Engineer: Which surface does this 68-residue minibinder cover on its target, the UPF0102 protein CUN60_09260 from Pseudomonadota?

The target sequence is: MVHQHRKIGNEGESLALEYLKKQGLSLIVANFNSRFGEIDLIMHDGDSYLFVEVKKRKLGLNHAIESINYSKQQKLVKTAQYFLLKLGRDVNCRFDAVVLDSDGRIEWLKNIITL

The starting binder is: AREYLERNLRWSRQFARRQARAWGLSGAAARRLIHKLMMWAFEVMEQQARYEGDAELLRLVREERRRQ

Predicted starting complex, target first:
């Protein structure tokens, strides 16, 4: 019997952050908020800003980000655009996700924006 | 305000082009994605200008948006 009862909520963001730090990334800010939405983690890899969503994999699904609906993408992109507006300089950036499942496995998905 | 607007537009277009390339889009599909992302960028700049009471930036953003 495969039985994993842990639910990862806000603690999932802490796990994702530590995972990404071990991959060599630096944290810029956690839980960046705007009137357009929120970005869970904003990271930097030495070249680019990474706007990271932390997601819990749904039971019975193998692809947590197969379809990020238009509304969610709009909110994420607008929030990132707000961040960059406040930053005030030209920088490279991209959108990633960290997917956590109930088994404690972590998957880092790069360049996740689909329209 | 104009320099600020121009800088953000340049970044936003570069960002939009990178996203189109990341998804392997070309031609009309790429143009549609770039347009959508630019319109979202204009919405952000406009609402921020309105929130801050920056009438000059608001006017400039609206003028540039109409050219799109």
């Amino acid at each position: 019997m495969v039985h994993q009862h842990r639910k990862i909520g806000n603690e999932g963001e802490s796990l994702a952050l530590e995972y990404l730090k071990k991959q060599g990334l630096s944290l810029i800010v956690a839980n960046f908020n705007s009137r357009f939405g929120e970005i869970d983690l904003i990271m930097h890899d030495g070249d680019s800003y990474l706007f990271v969503e932390v997601k819990k994999r749904k039971l019975g699904l193998n692809h947590a980000i197969e379809s990020i609906n238009y509304s969610k993408q709009q909110k994420l992109v607008k929030t990132a655009q707000y961040f960059l507006l406040k930053l005030g300089r030209d920088v490279n950036c991209r959108f990633d996700a960290v997917v956590l499942d109930s088994d404690g496995r972590i998957e880092w998905l790069k360049n996740i924006i689909t329209l | 305000a104009r320099e600020y607007l121009e800088r953000n537009l340049r970044w936003s277009r570069q960002f939009a082009r990178r996203q189109a390339r990341a998804w392997g889009l070309s031609g009309a599909a790429a143009r549609r994605l770039i347009h959508k992302l630019m319109m979202w960028a204009f919405e952000v700049m406009e609402q921020q200008a309105r929130y801050e009471g920056d009438a000059e930036l608001l006017r400039l953003v609206r003028e540039e948006r109409r050219r799109q």

Analyst: Its first two helices cover a helical stretch of the target from Y70 to K86, strand residues C93 and F95, and loops around F36, D90 and L115. All the structures and outcomes here are predicted by a model, and none is measured.

Engineer: The first round is W11I, in binder helix 1, where the tryptophan only grazes target D90. What happens?

Analyst: The variant comes out far ahead in the prediction and becomes the running best. I11 nestles against target L84, L85, G88 and R89. A compact, branched side chain probably fits this partly nonpolar corner better than a broad ring.

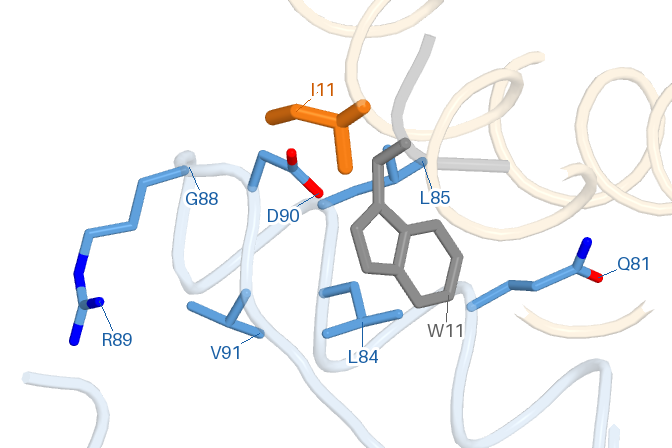
W11I near target L84, L85, G88 and R89, with the old side chain gray, the new one orange and target residues blue. Each close-up shows one of several predicted models, with close polar atoms joined by dashes; the text goes by what most predictions agree on, which may be fewer bonds.

Engineer: With I11 carried forward, what about Q47D? That helix 2 glutamine lies against target R35 and F36.

Analyst: Predicted binding is about the same, so Q47 stays. The aspartate keeps both neighbors and forms a salt bridge with R35, whose value may be offset by the cost of stripping water from the charges.

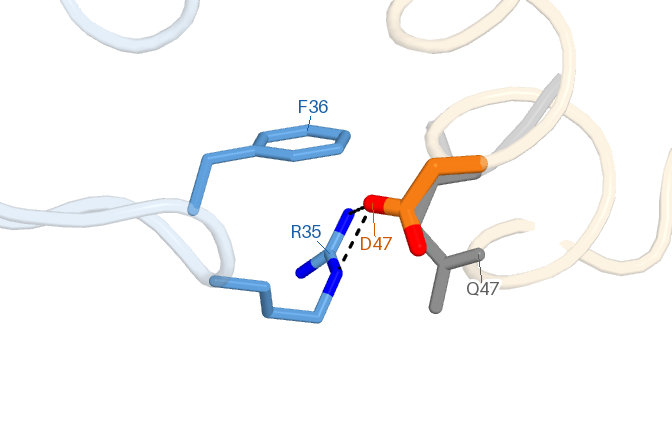
Q47D beside target R35 and F36.

Engineer: And Q47V, putting a nonpolar side chain by the same pair?

Analyst: It comes out level with the running best in the prediction and is not kept. Valine touches target F36 but not R35, and binder V44 loses contact with target Q81. The position seems to accept quite different chemistries.

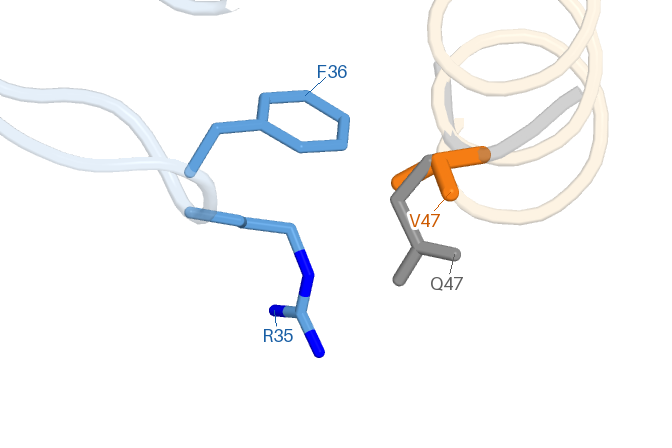
Q47V with target R35 and F36.

Engineer: Binder W23, in helix 1, hydrogen-bonds to the backbone of target I113 and rests on I113 and L115. How does W23N fare?

Analyst: It is predicted to bind about as tightly, and W23 remains. Asparagine bonds to the backbone of target L115 instead, while binder W40 loses touch with that residue. The large ring at position 23 apparently contributes little overall.

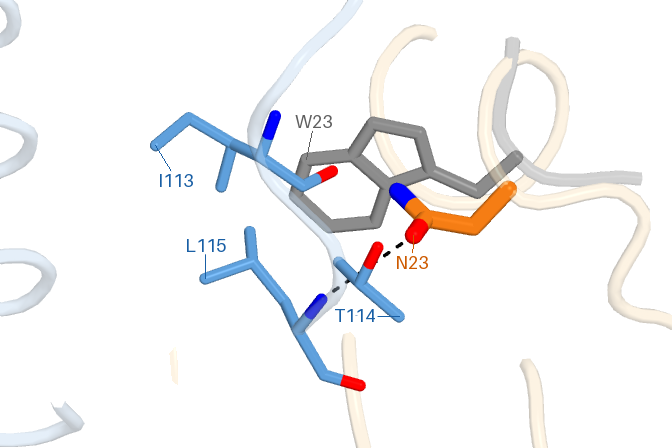
W23N near target I113, T114 and L115.

Engineer: Next come I11T, R18E and Q48N together. I11 sits by target L84, L85, G88 and R89. R18, also in helix 1, forms a salt bridge with target D90 and a hydrogen bond with N92, while Q48 in helix 2 brushes target Y82 and K86.

Analyst: By the model, this variant is far less likely to bind, and it is dropped. It has no reliable placement, so there are no new contacts to read. Threonine offers less nonpolar surface and glutamate might repel target D90, but neither can be singled out.

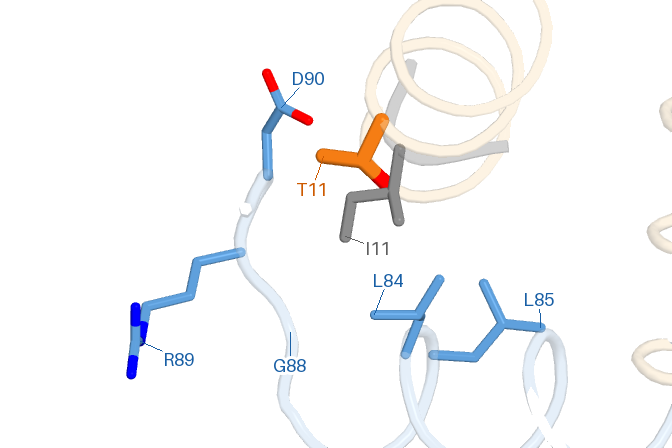
I11T, with the variant laid onto the earlier design's pose, near target L84, L85, G88 and R89.

Engineer: What about K36L, W40M and A55P? In helix 2, K36 skims target Y70, and W40 spreads across Y70, Q74, V77, K78 and L115. A55, in helix 3, has no lasting contact with the target.

Analyst: The prediction shows no real change, so the running best stands. M40 retains target Q74, V77 and K78, and P55 makes no steady contact. L36 reaches target L115 as binder L33 loses it, so one nonpolar contact may be replacing others.

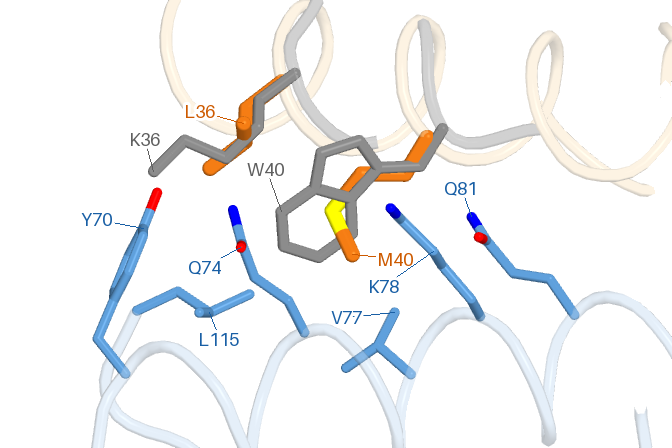
W40M and K36L among target Y70, Q74, V77, K78 and L115.

Engineer: Another round combines L33R, K36H and L37K, all in helix 2. L33 leans on target L115, K36 grazes Y70, and the backbone of L37 hydrogen-bonds to target Q81.

Analyst: These mutations are predicted to impair binding severely and are discarded. The model cannot settle on a bound arrangement. Exchanging leucines for positive charges plausibly spoils a nonpolar face of the helix, though the individual effects are unresolved.

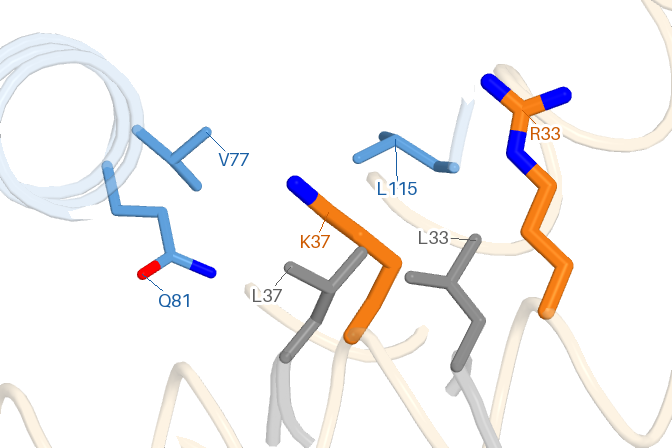
L37K and L33R near target V77, Q81 and L115.

Engineer: What does W40M do alone, replacing the ring that spans target Y70, Q74, V77, K78 and L115?

Analyst: Predicted binding hardly moves, and W40 stays. Methionine keeps all those partners except Y70, although binder L33 again loses target L115. A long, flexible, nonpolar side chain seems able to do most of the ring's work.

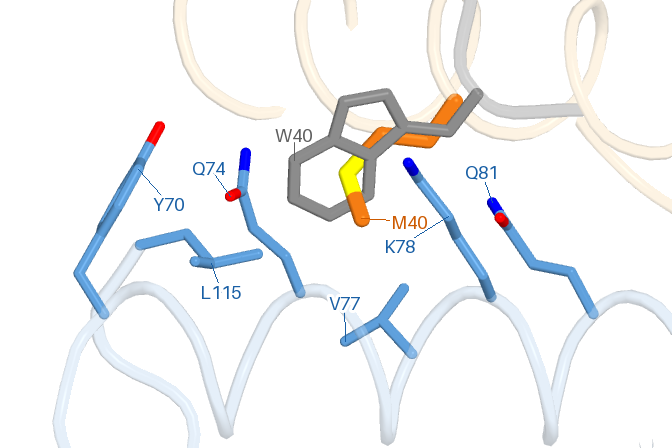
W40M against target Y70, Q74, V77, K78 and L115.

Engineer: And Q14V? This helix 1 glutamine rests against target D90.

Analyst: The variant is about as likely to bind, by the model, and is not carried forward. Valine only brushes D90, and binder R18 loses its salt bridge to that residue, suggesting that neither contact is decisive.

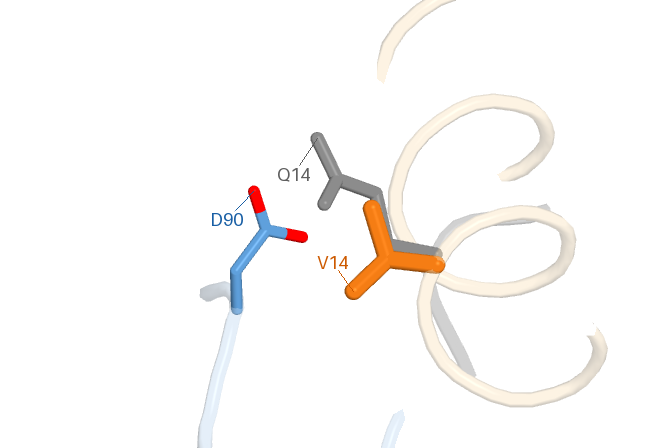
Q14V beside target D90.

Engineer: Now take L37I, W40Q and Q47E. L37 has its backbone bond to target Q81, W40 covers the target patch around V77, and Q47 meets target R35 and F36.

Analyst: This set falls far behind in the prediction, leaving the running best unchanged. I37 keeps the backbone bond, E47 touches only target F36, and binder V44 loses target Q81. Q40 hydrogen-bonds to target Q74 but gives up the ring's broad packing. That loss is a plausible cause, since nonpolar methionine is tolerated there, but the other mutations may contribute.

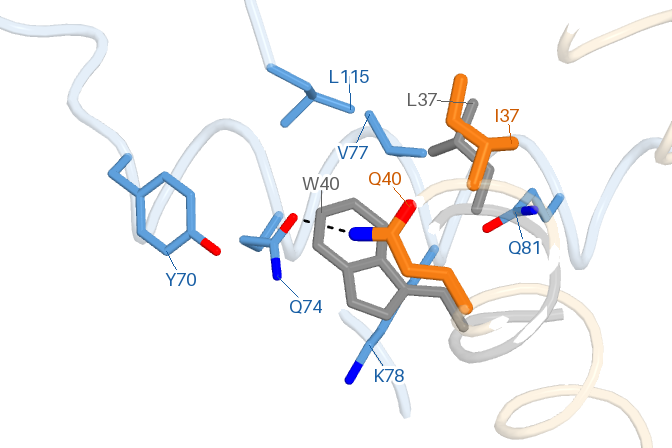
W40Q and L37I with target Q74, V77, K78 and Q81.

Engineer: What of W23V, replacing the tryptophan that bonds to target I113 and lies against L115?

Analyst: It is predicted to bind neither more tightly nor more weakly, so it is set aside. Valine scarcely reaches I113, while binder Q19 picks up target F95. Again the ring looks dispensable.

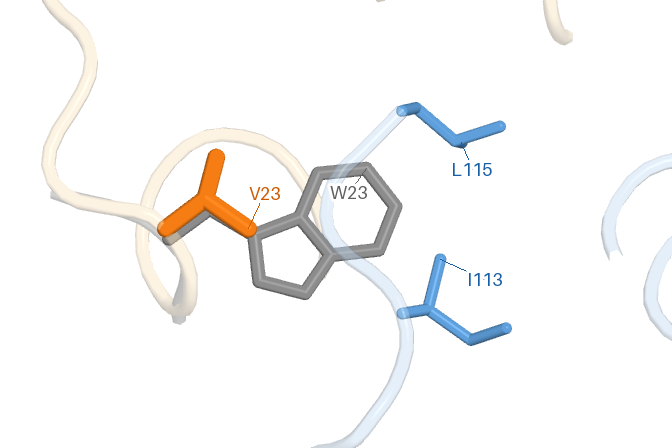
W23V near target I113 and L115.

Engineer: Then come W23L, Q48I and Y51E. W23 has those same contacts, Q48 lightly touches target Y82 and K86, and Y51 in helix 2 has no steady partner in the running best.

Analyst: Together they are predicted to improve binding, and this variant becomes the running best. L23 meets target T114, I48 settles against Y82, L85 and K86, and E51 lies against Y82 and hydrogen-bonds to it. Binder L37 also gains target L115, and V44 gains target L85. Fuller coverage around Y82 and L85 may explain the gain, though no variant isolates these mutations.

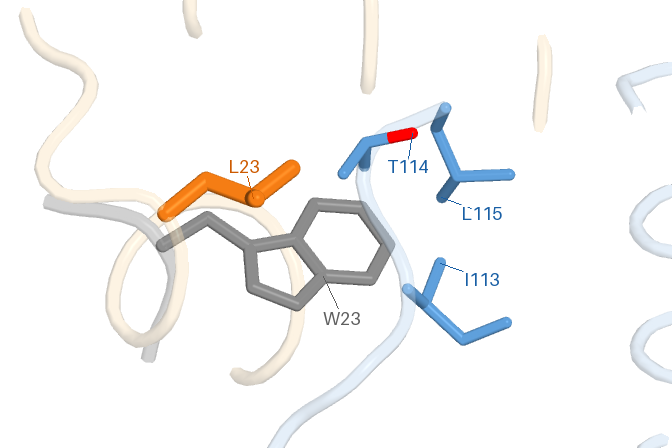
W23L alongside target I113, T114 and L115.

Engineer: On that new background, how does Q47V do? The glutamine still sits by target R35 and F36.

Analyst: The two designs are roughly tied in the prediction, and Q47 is retained. Valine keeps both contacts, which suggests that this spot needs no particular polar group.

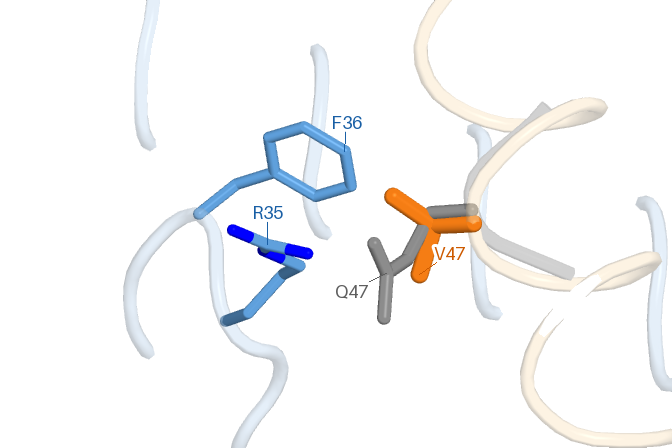
Q47V next to target R35 and F36.

Engineer: Consider I11E, R18N and L23M. I11 occupies the corner by target L84 and L85, R18 bonds to target D90, N92 and the V91 backbone, and L23 touches target T114.

Analyst: Predicted binding is essentially unchanged, and so is the running best. E11 only skims its corner, N18 has no steady partner, and M23 keeps T114. Binder R7 loses target L85 and G88, Q14 loses target D90, and K36 gains a hydrogen bond to target Y70. The contacts do not explain why so much loss costs so little.

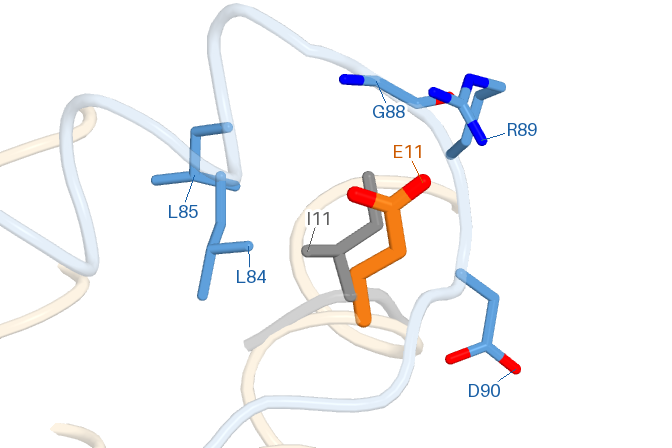
I11E near target L84, L85, G88, R89 and D90.

Engineer: How about R18M, L33E and E51R? R18 has its polar network around target D90, L33 rests on target L115, and E51 bonds to target Y82.

Analyst: The model makes this variant much less likely to bind, so it is dropped. Its position on the target is too uncertain to assign contacts. The previous round tolerates losing R18, so the new charge at 33 or the reversed charge at 51 may matter more, although methionine at 18 could also be at fault.

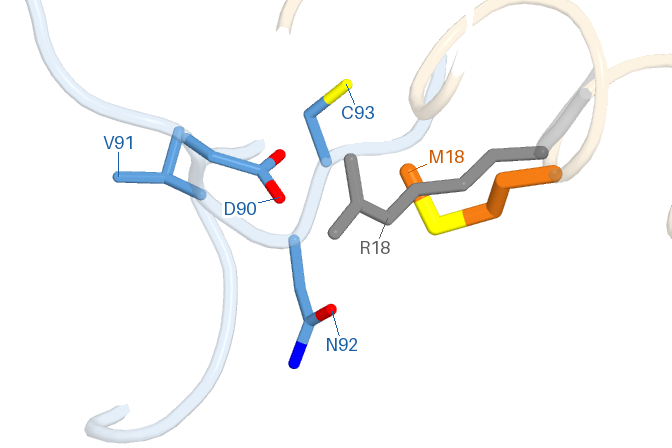
R18M, with the variant superimposed on the earlier design's pose, near target D90, V91 and N92.

Engineer: Next are I11W, Q19L and K36W. I11 contacts target L84, L85, G88 and R89, Q19 in helix 1 lies on target F95, and K36 grazes target Y70 and L115.

Analyst: This design is predicted to bind far more weakly and is not kept. W11 touches target G88, R89 and D90 but misses both leucines. L19 leaves F95 and only brushes I113 and L115, while W36 skims Y70. Binder R7 and Q14 lose their contacts, though L23 gains target I113 and E43 gains target F36. A poor fit for tryptophan at 11 would agree with the first round, but the other mutations may share the blame.

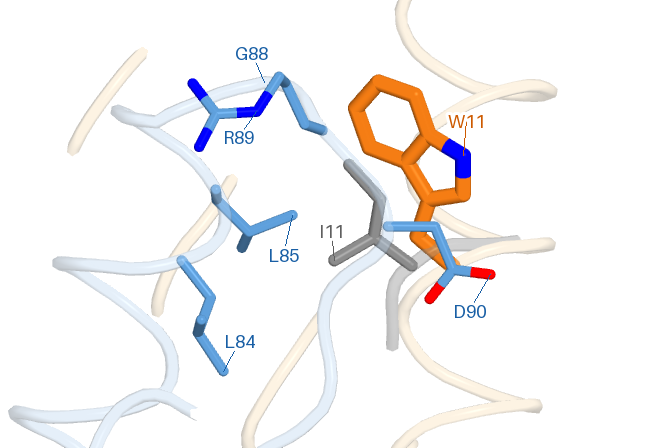
I11W beside target L84, L85, G88, R89 and D90.

Engineer: What about R7M, F15L and L23S in helix 1? R7 bonds to the backbone of target L85 and touches G88. F15 sits among target V77, Q81, L84, C93 and F95, and L23 meets T114.

Analyst: The variant comes out about even in the prediction, so the running best holds. M7 keeps G88, L15 keeps Q81 and L84, and S23 just reaches I113. Binder Q19 gains target I113, while L37 loses target L115. Leucine perhaps preserves enough nonpolar bulk at 15.

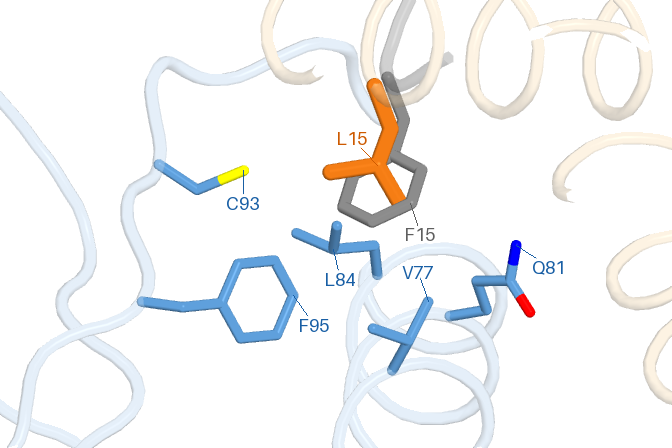
F15L among target V77, Q81, L84, C93 and F95.

Engineer: And Q14N, K36R and Q47V? Q14 touches target D90, K36 skims Y70 and L115, and Q47 lies against R35 and F36.

Analyst: They are predicted to leave binding much as it is, and none is adopted. N14 hydrogen-bonds to D90, R36 and V47 keep the old contacts, and binder R7 loses its bond to target L85. These look like minor exchanges at tolerant positions.

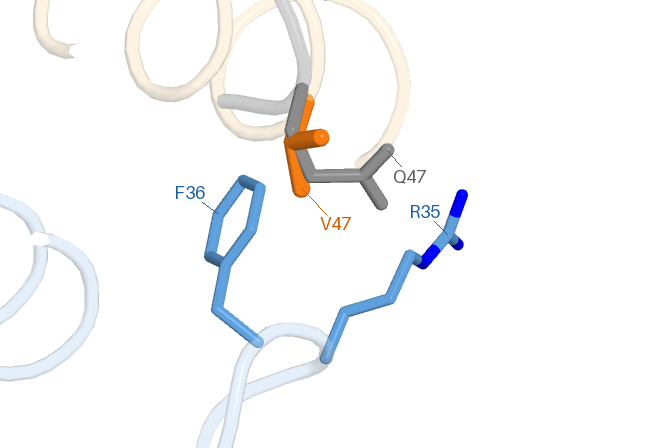
Q47V shown with target R35 and F36.

Engineer: Which design is best overall?

Analyst: The one carrying W11I, W23L, Q48I and Y51E. It comes out far ahead of the start in the prediction, with a confidently modelled interface.

Its sequence is: AREYLERNLRISRQFARRQARALGLSGAAARRLIHKLMMWAFEVMEQIAREEGDAELLRLVREERRRQ

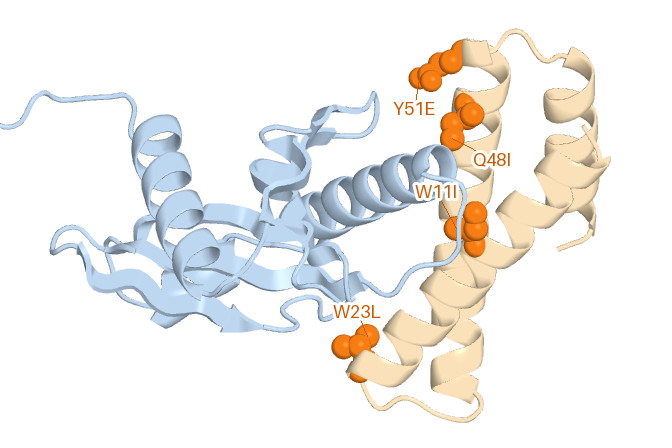
The whole final complex, with the target pale blue, the binder pale orange and side chains that differ from the start as orange spheres.

Engineer: So what does this target want from a binder?

Analyst: The predictions favor nonpolar coverage of the target helix by both contacting binder helices. Helix 1 places I11 by target L84 and L85, and F15 between that helix and target F95. Isoleucine is strongly preferred to tryptophan at 11, although glutamate there and leucine at 15 are each tolerated in combinations.

On helix 2, they favor tryptophan or methionine at 40 over target V77, with V44, I48 and hydrogen-bonding E51 around target Y82, and leucines at 33 and 37 by target L115. Binder E43 and E52 add salt bridges to target K78 and K86, though, like V44, they are never varied.

Binder positions 14, 23 and 47 accept substitutions, and the polar network of R18 appears dispensable in at least one setting. The clearest thing to avoid is tryptophan at 11. The predictions also disfavor combinations that put charges at 33 or 37, glutamine at 40, or glutamate at 18 alongside threonine at 11 and asparagine at 48.